# Mutating a minibinder against Ycf3

The target is photosystem I assembly protein Ycf3 from *Cuscuta obtusiflora*.

Target sequence: MPISQKNQNFIDRTFSIIANILLRIIPTTSGEKEAFAYYINGMSAQSEGNYAEALQNYYQAMHLEMDPYDRSYILYNIGIIHTSNGEHSKALEYYCRAIERNPFLPQAFNNMAVICHYRGEQAIQQGDSEIAEAWFDQAAEYWKQARTLTPDNYIEAQNWLTITWRSK

Starting binder sequence: LSPDQKRKIQALKEDYGLKVFNIKMEMLGMLLDLLISYISDKNASPKAVFREIKMIVQGKFAELWEAKEKFLAKVKKVKEEP

Predicted starting complex, target first:
């Protein structure tokens, strides 16, 4: 029996149940409820690996959502989906748009750093050490930002910064 | 998969399960506190409370997703061991 399936369902069910209960209790405008419902549906579809459905819901949520903070999380989740599809240039675009609206989002900085680090390693394999160093420097800048926001997190990134003499 | 690899993966599943449980319990506690504050405060703003609810849900989903990605990466590493 595949145990990984239980773990995926574990994430999306809790959020859907709690969100639906709270949407019924707290009096808000129908527009705010509609935007948040699309966001919740996007999260549920993303958790199940239904990325096309997740994107459709996130685009609807972003069309209705005006608050920059809420938009930043929608953009961040869109970036995650592009990362999962191997579309790294698009992912970086969405992560950048997210941190422009909310610079206090350490997960976005970490995901940007992971992509930059991956590109640095690919450049090493291609023998392009100058390009690799540029990517690693960019990864380091993003990991330092994530560590500044959450100093107790991303310990593996801090170890890498230390080993590669990029801690400053 | 070797018996050692299966044991390592089972331990990773248990650790991941505890992390997910803790994140969800933190979220439930934060949302309960917020709801109690809302019903206890005559002057509570529904719009402000709804914004706080969104912030908690959005942040906790990001934490859960990151935990899932770290778990899957660790499982992949174990499966790739010689």
């Amino acid at each position: 029996m595949p145990i990984s399936q239980k773990n995926q369902n574990f994430i999306d069910r809790t959020f859907s149940i709690i969100a639906n209960i709270l949407l019924r209790i707290i009096p808000t405008t129908s527009g705010e409820k509609e935007a948040f419902a699309y966001y919740i549906n996007g999260m549920s579809a993303q958790s199940e690996g239904n990325y096309a459905e997740a994107l459709q819901n996130y685009y609807q949520a972003m069309h209705l959502e005006m608050d920059p903070y809420d938009r930043s999380y929608i953009l961040y989740n869109i970036g995650i989906i592009h990362t999962s599809n191997g579309e790294h240039s698009k992912a970086l675009e969405y992560y950048c748009r997210a941190i422009e609206r909310n610079p206090f989002l350490p997960q976005a900085f970490n995901n940007m750093a992971v992509i930059c680090h991956y590109r640095g390693e690919q450049a090493i394999q291609q023998g392009d050490s100058e390009i690799a160093e540029a990517w690693f420097d960019q990864a380091a800048e993003y990991w330092k930002q994530a560590r500044t926001l959450t100093p107790d997190n991303y310990i593996e990134a801090q170890n890498w910064l230390t080993i590669t003499w990029r801690s400053k | 998969l070797s018996p050692d690899q299966k044991r390592k993966i089972q331990a990773l599943k248990e650790d991941y399960g505890l992390k997910v449980f803790n994140i969800k319990m933190e979220m439930l506690g934060m949302l309960l506190d917020l709801l109690i504050s809302y019903i206890s405060d005559k002057n509570a703003s529904p719009k402000a409370v709804f914004r706080e609810i969104k912030m908690i849900v959005q942040g906790k989903f990001a934490e859960l997703w990151e935990a899932k990605e770290k778990f899957l990466a660790k499982v992949k590493k174990v499966k790739e061991e010689p």

No experiment stands behind the structures or binding outcomes described here; all are computed predictions.

## I39L/A62V/W65Q

What does I39L/A62V/W65Q do to the starting binder?

Predicted affinity rises, and this mutant becomes the parent, the design on which further mutations are made. On the binder's second helix, A62 touches only target Q107, whereas valine also reaches Y73 and Y76. Binder W65 lies against target Q46 and I80; glutamine instead hydrogen-bonds to Q46. On the first helix, L39 grazes target I25, where I39 has no lasting partner. A better fit against the tyrosines plausibly helps, but no single mutation can take the credit.

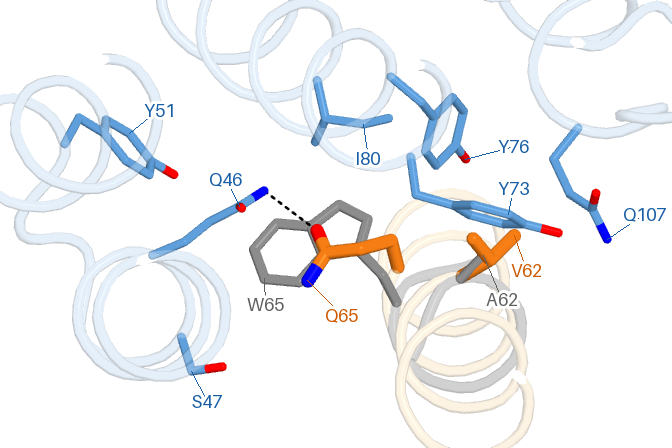
W65Q and A62V near target Q46, Y73, Y76, I80 and Q107, with old side chains gray, new ones orange and target residues blue. Only one of the repeated predictions is pictured each time, with dashes for its possible hydrogen bonds; the text follows the consensus of the predictions, so the two can differ.

## V62I

How does one more carbon, through V62I, affect binding?

The mutant is predicted to bind more weakly, so valine stays. Isoleucine meets the same target residues, Y73, Y76 and Q107, but nearby binder Q65 and E66 lose their hydrogen bonds to target Q46 and Y154. Valine may already fill the available space, so that extra bulk nudges this stretch of helix out of place.

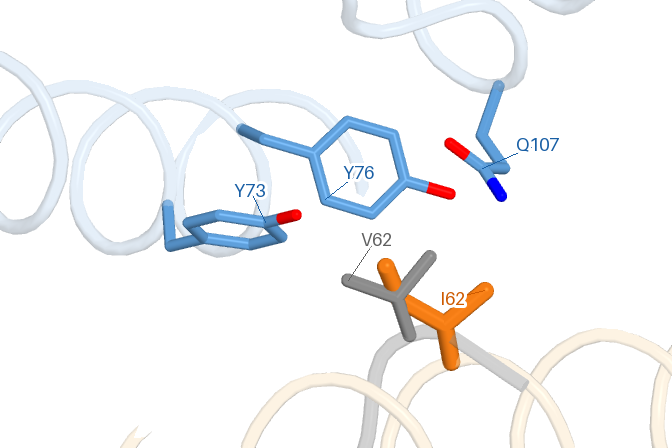
V62I beside target Y73, Y76 and Q107.

## E14L/F61I

What follows when E14L/F61I puts an aliphatic side chain on each helix?

Predicted affinity falls sharply, and the parent is kept. Binder F61 rests against target M43, Q46 and N77; isoleucine keeps M43 and N77 but trades Q46 for Y39. Leucine at binder position 14 gives up the glutamate's contact with target P2. A short, beta-branched side chain may be a poor substitute for the ring at 61, though the two mutations are not tested apart.

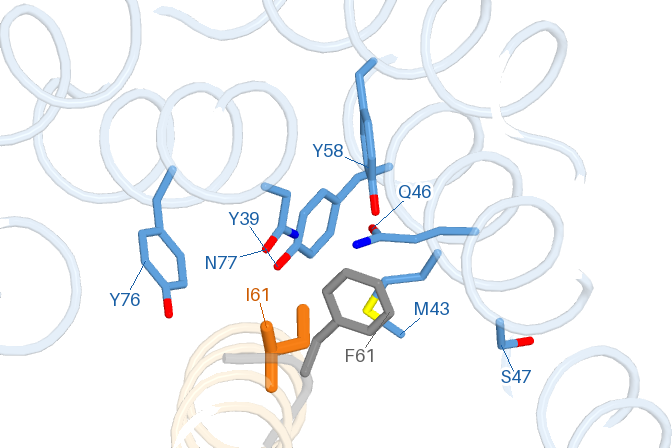
F61I among target Y39, M43, Q46 and N77.

## E14Y/G17N/V62Y

E14Y/G17N/V62Y enlarges three binder residues. What is the result?

Binding is predicted to be much weaker, and none of the mutations is retained. Binder Y14 and N17 find no stable partners, whereas E14 touches target P2 and G17 sits lightly against I3 and Q8. Tyrosine at binder position 62 keeps target Y76 and Q107 but loses Y73. This fits the idea of limited room at 62, although disturbing the target's N-terminal segment could also contribute.

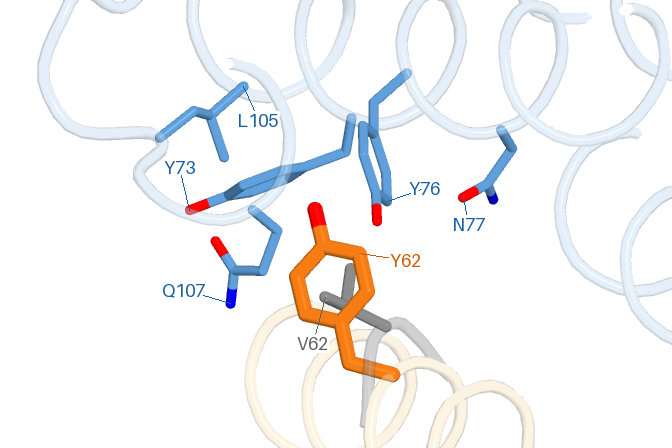
V62Y with target Y73, Y76, N77, L105 and Q107.

## K24R/Y38W/V62L

Each mutation in K24R/Y38W/V62L preserves its residue's chemical class. How does the mutant compare?

Its predicted affinity falls steeply, leaving the parent in place. Binder R24 retains the lysine's salt bridge to target D12 and contact with I11, and hydrogen-bonds to the backbone of Q8. Binder W38 touches target P27 in place of I25 and I26, while binder L62 loses target Q107. The cause is not isolated, but every mutant with something larger than valine at 62 fares worse, which suggests a size limit.

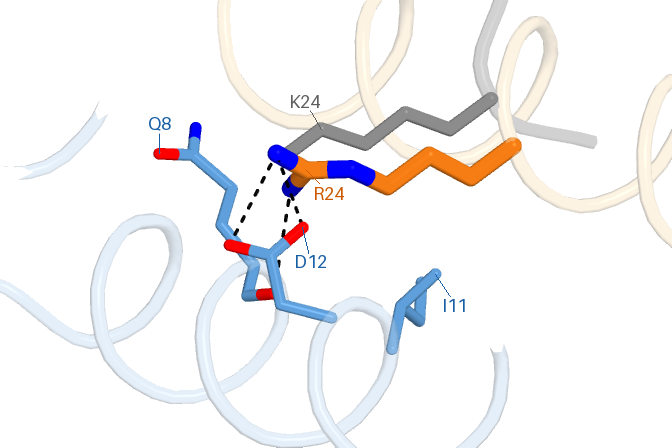
K24R next to target Q8, I11 and D12.

## E14D

Does shortening an acidic side chain with E14D matter?

Predicted affinity is about the same, and the parent keeps E14. The aspartate on the first helix no longer reaches target P2, so that contact appears dispensable. E14L and E14Y lose it too, which points toward their companion mutations as the likelier causes of those large drops.

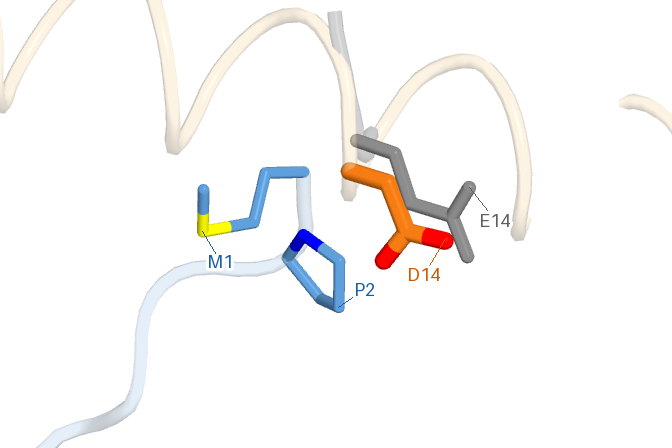
E14D near target M1 and P2.

## L18M/Y38L

What comes of L18M/Y38L, both on the first helix?

The mutant is predicted to bind about as tightly as the parent and is not carried forward. Binder M18 settles against target I3, which L18 only brushes. Binder L38 holds on to target I25 but lacks the tyrosine's contact with I26. Either both changes are minor or they offset each other.

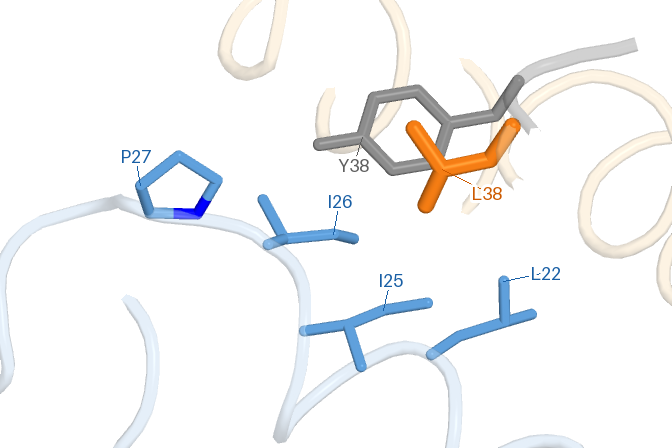
Y38L alongside target L22, I25, I26 and P27.

## F50N/E66H

How does the binder respond to F50N/E66H on its second helix?

It is predicted to bind more weakly, so the parent stands. Binder F50 spans target L23, T28, E32 and F36, whereas the small, polar asparagine only skims I26, P27 and T28. Binder H66 loses the glutamate's contact with target Q107 and hydrogen bond to Y154, and the whole binder shifts on the target. Removing a ring from a partly hydrophobic patch is a likely cost, though E66H may share responsibility.

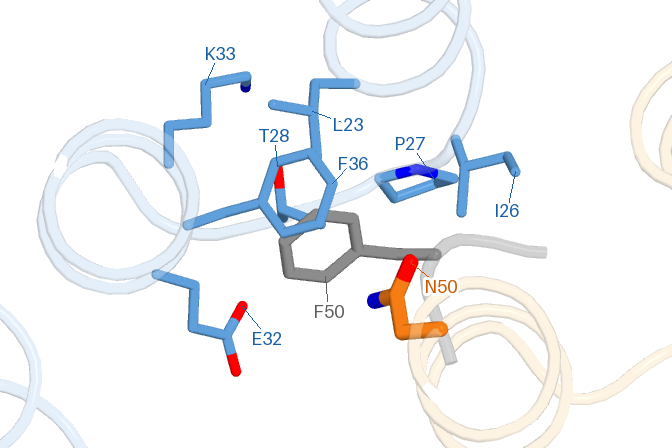
F50N with target L23, I26, P27, T28, E32 and F36.

## F50K/K54V/Q58V

What happens when F50K/K54V/Q58V alters successive turns of the second helix?

Predicted affinity falls a long way, and the mutant is set aside. Binder K50 forms salt bridges with target E65 and D70 but abandons L23, T28 and F36. The binder's new valines still touch target aromatics, F36 and Y73 from position 54 and Y39 and Y73 from 58. Neither can reproduce the bonds to target D70, a salt bridge from K54 and a hydrogen bond from Q58. The new charge pairs apparently cannot make up for the combined losses.

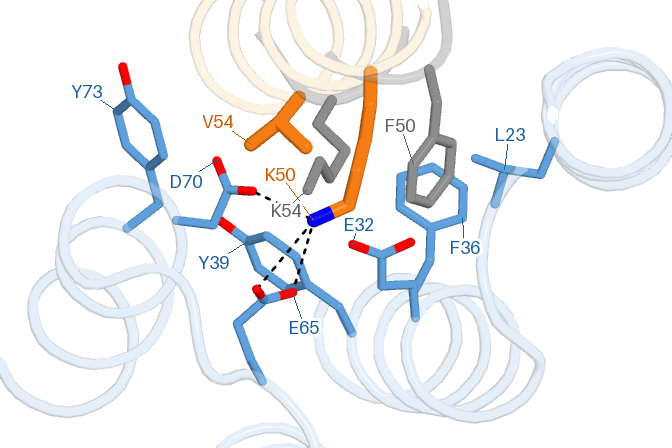
F50K and K54V among target L23, E32, F36, E65, D70 and Y73.

## I53V

What is the effect of trimming a carbon with I53V?

Predicted binding hardly changes, and the parent retains I53. From the second helix, both side chains touch target L22 and F36, so isoleucine's extra carbon seems to add little on this hydrophobic surface.

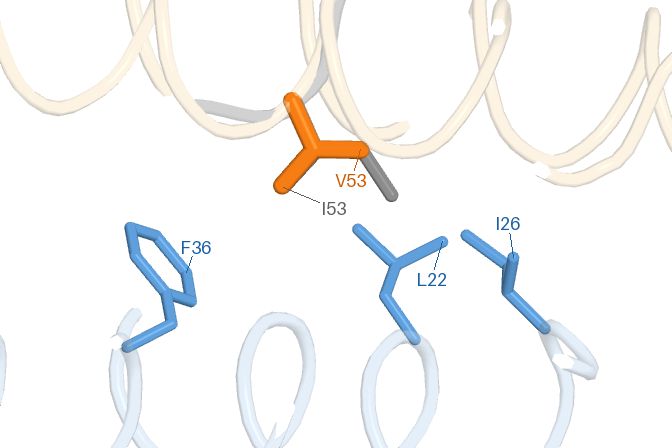
I53V beside target L22, I26 and F36.

## L28N/E66D/K79L

Where does L28N/E66D/K79L leave the binder?

Predicted affinity stays roughly level, and the parent is unchanged. On the first helix, L28 lies against target T14 and I18; asparagine keeps both, adds F15 and hydrogen-bonds to the backbone of I11. The shorter binder D66 loses target Q107 and Y154, while binder position 79 has no lasting contact either way. A gain at 28 could be cancelling a loss at 66, but this mutant cannot establish that.

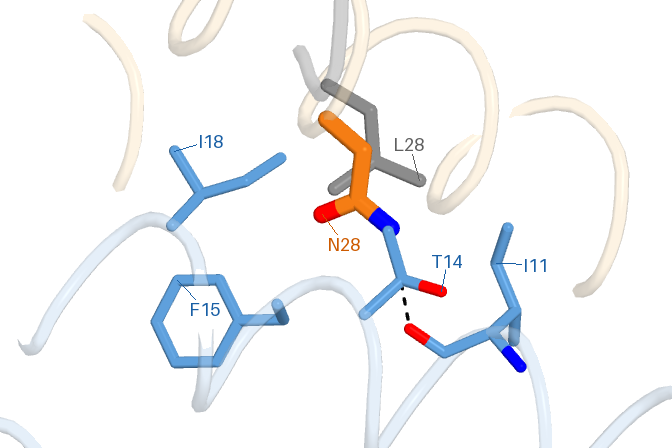
L28N near target I11, T14, F15 and I18.

## L28N/V49A

And how does the same asparagine fare in L28N/V49A?

This mutant is predicted to bind more tightly and becomes the parent. Binder N28 again bonds to the backbone of target I11 and touches T14 and F15. On the second helix, A49 makes lighter contact with target I26 than valine does, which offers no obvious explanation for a gain. An amide can suit a nonpolar neighborhood when it finds a hydrogen-bond partner, so N28 plausibly helps now that binder E66 is intact. Neither mutation is tested alone, however.

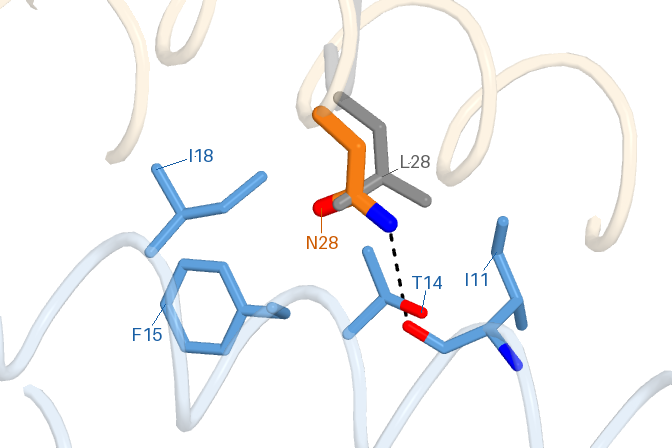
L28N with target I11, T14, F15 and I18.

## I53F

What does an aromatic ring, introduced by I53F, do here?

Predicted affinity rises, making this mutant the parent. Phenylalanine keeps the isoleucine's contacts with target L22 and F36 and extends to A19 and L23. Nearby, binder K54 gains a salt bridge to target E32. As the only mutation, I53F earns the credit. The ring probably fills hydrophobic space that neither isoleucine nor valine reaches, which would also explain why those two behave alike.

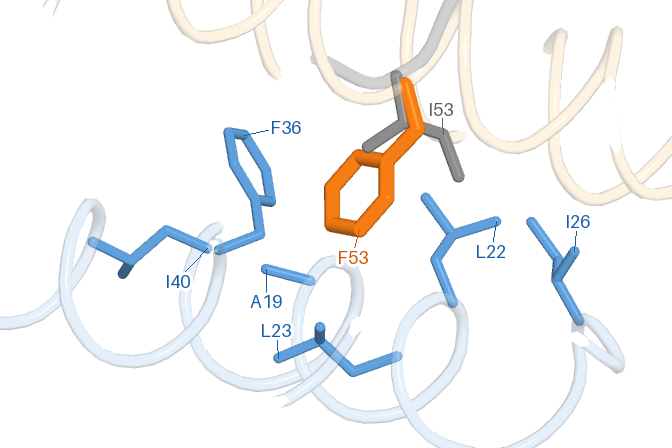
I53F among target A19, L22, L23 and F36.

## F61N

What if F61N exchanges a ring for a small amide?

Predicted affinity is essentially unchanged, and F61 stays. Asparagine still touches target M43 and loses Q46, but it hydrogen-bonds to N77. Binder Q65 and K68 also gain hydrogen bonds, to target Q46 and Y51 respectively. In this partly polar site, such bonds may compensate for the missing ring, and the isoleucine side chain in E14L/F61I cannot form one.

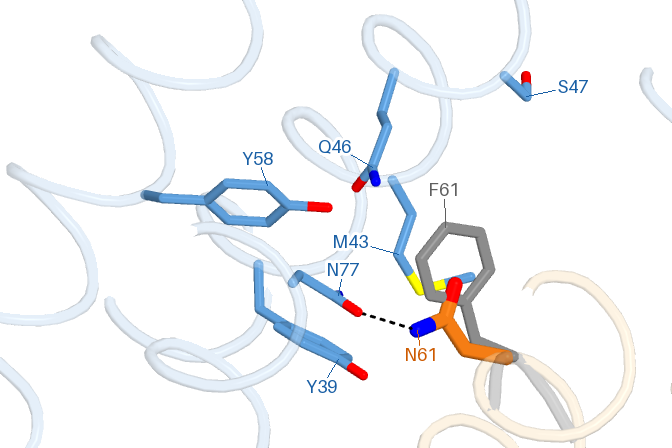
F61N beside target M43, Q46 and N77.

## What Ycf3 wants from a binder

The best design is the I53F mutant, which carries L28N/I39L/V49A/I53F/A62V/W65Q and is predicted to bind far more tightly than the starting binder.

Final sequence: LSPDQKRKIQALKEDYGLKVFNIKMEMNGMLLDLLISYLSDKNASPKAAFREFKMIVQGKFVELQEAKEKFLAKVKKVKEEP

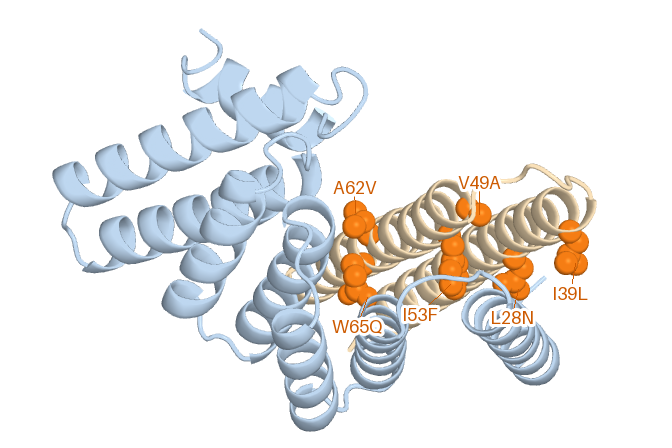
The whole final complex, with the target pale blue, the binder pale orange and side chains that differ from the start as orange spheres.

The predictions favor a second helix with large hydrophobic rings at binder positions 50 and 53, covering the target patch around A19, L22, L23 and F36. Beside them, they favor keeping binder K54 and Q58 as partners for target D70, though the evidence for 50, 54 and 58 comes from combined mutations. Binder position 62 does best with a compact valine against target Y73, Y76 and Q107. Position 61 accepts either phenylalanine or an asparagine that bonds to target N77.

On the first helix, the favored design has N28 bonded to the backbone of target I11, and leucines at 31, 34, 35 and 39 along target I21, L22 and I25. The contact from binder position 14 appears to matter little.

The changes to avoid are those that accompany weaker predicted binding: anything larger than valine at 62 and, less certainly, polar or charged residues at 50, valines at 54 and 58, and isoleucine at 61.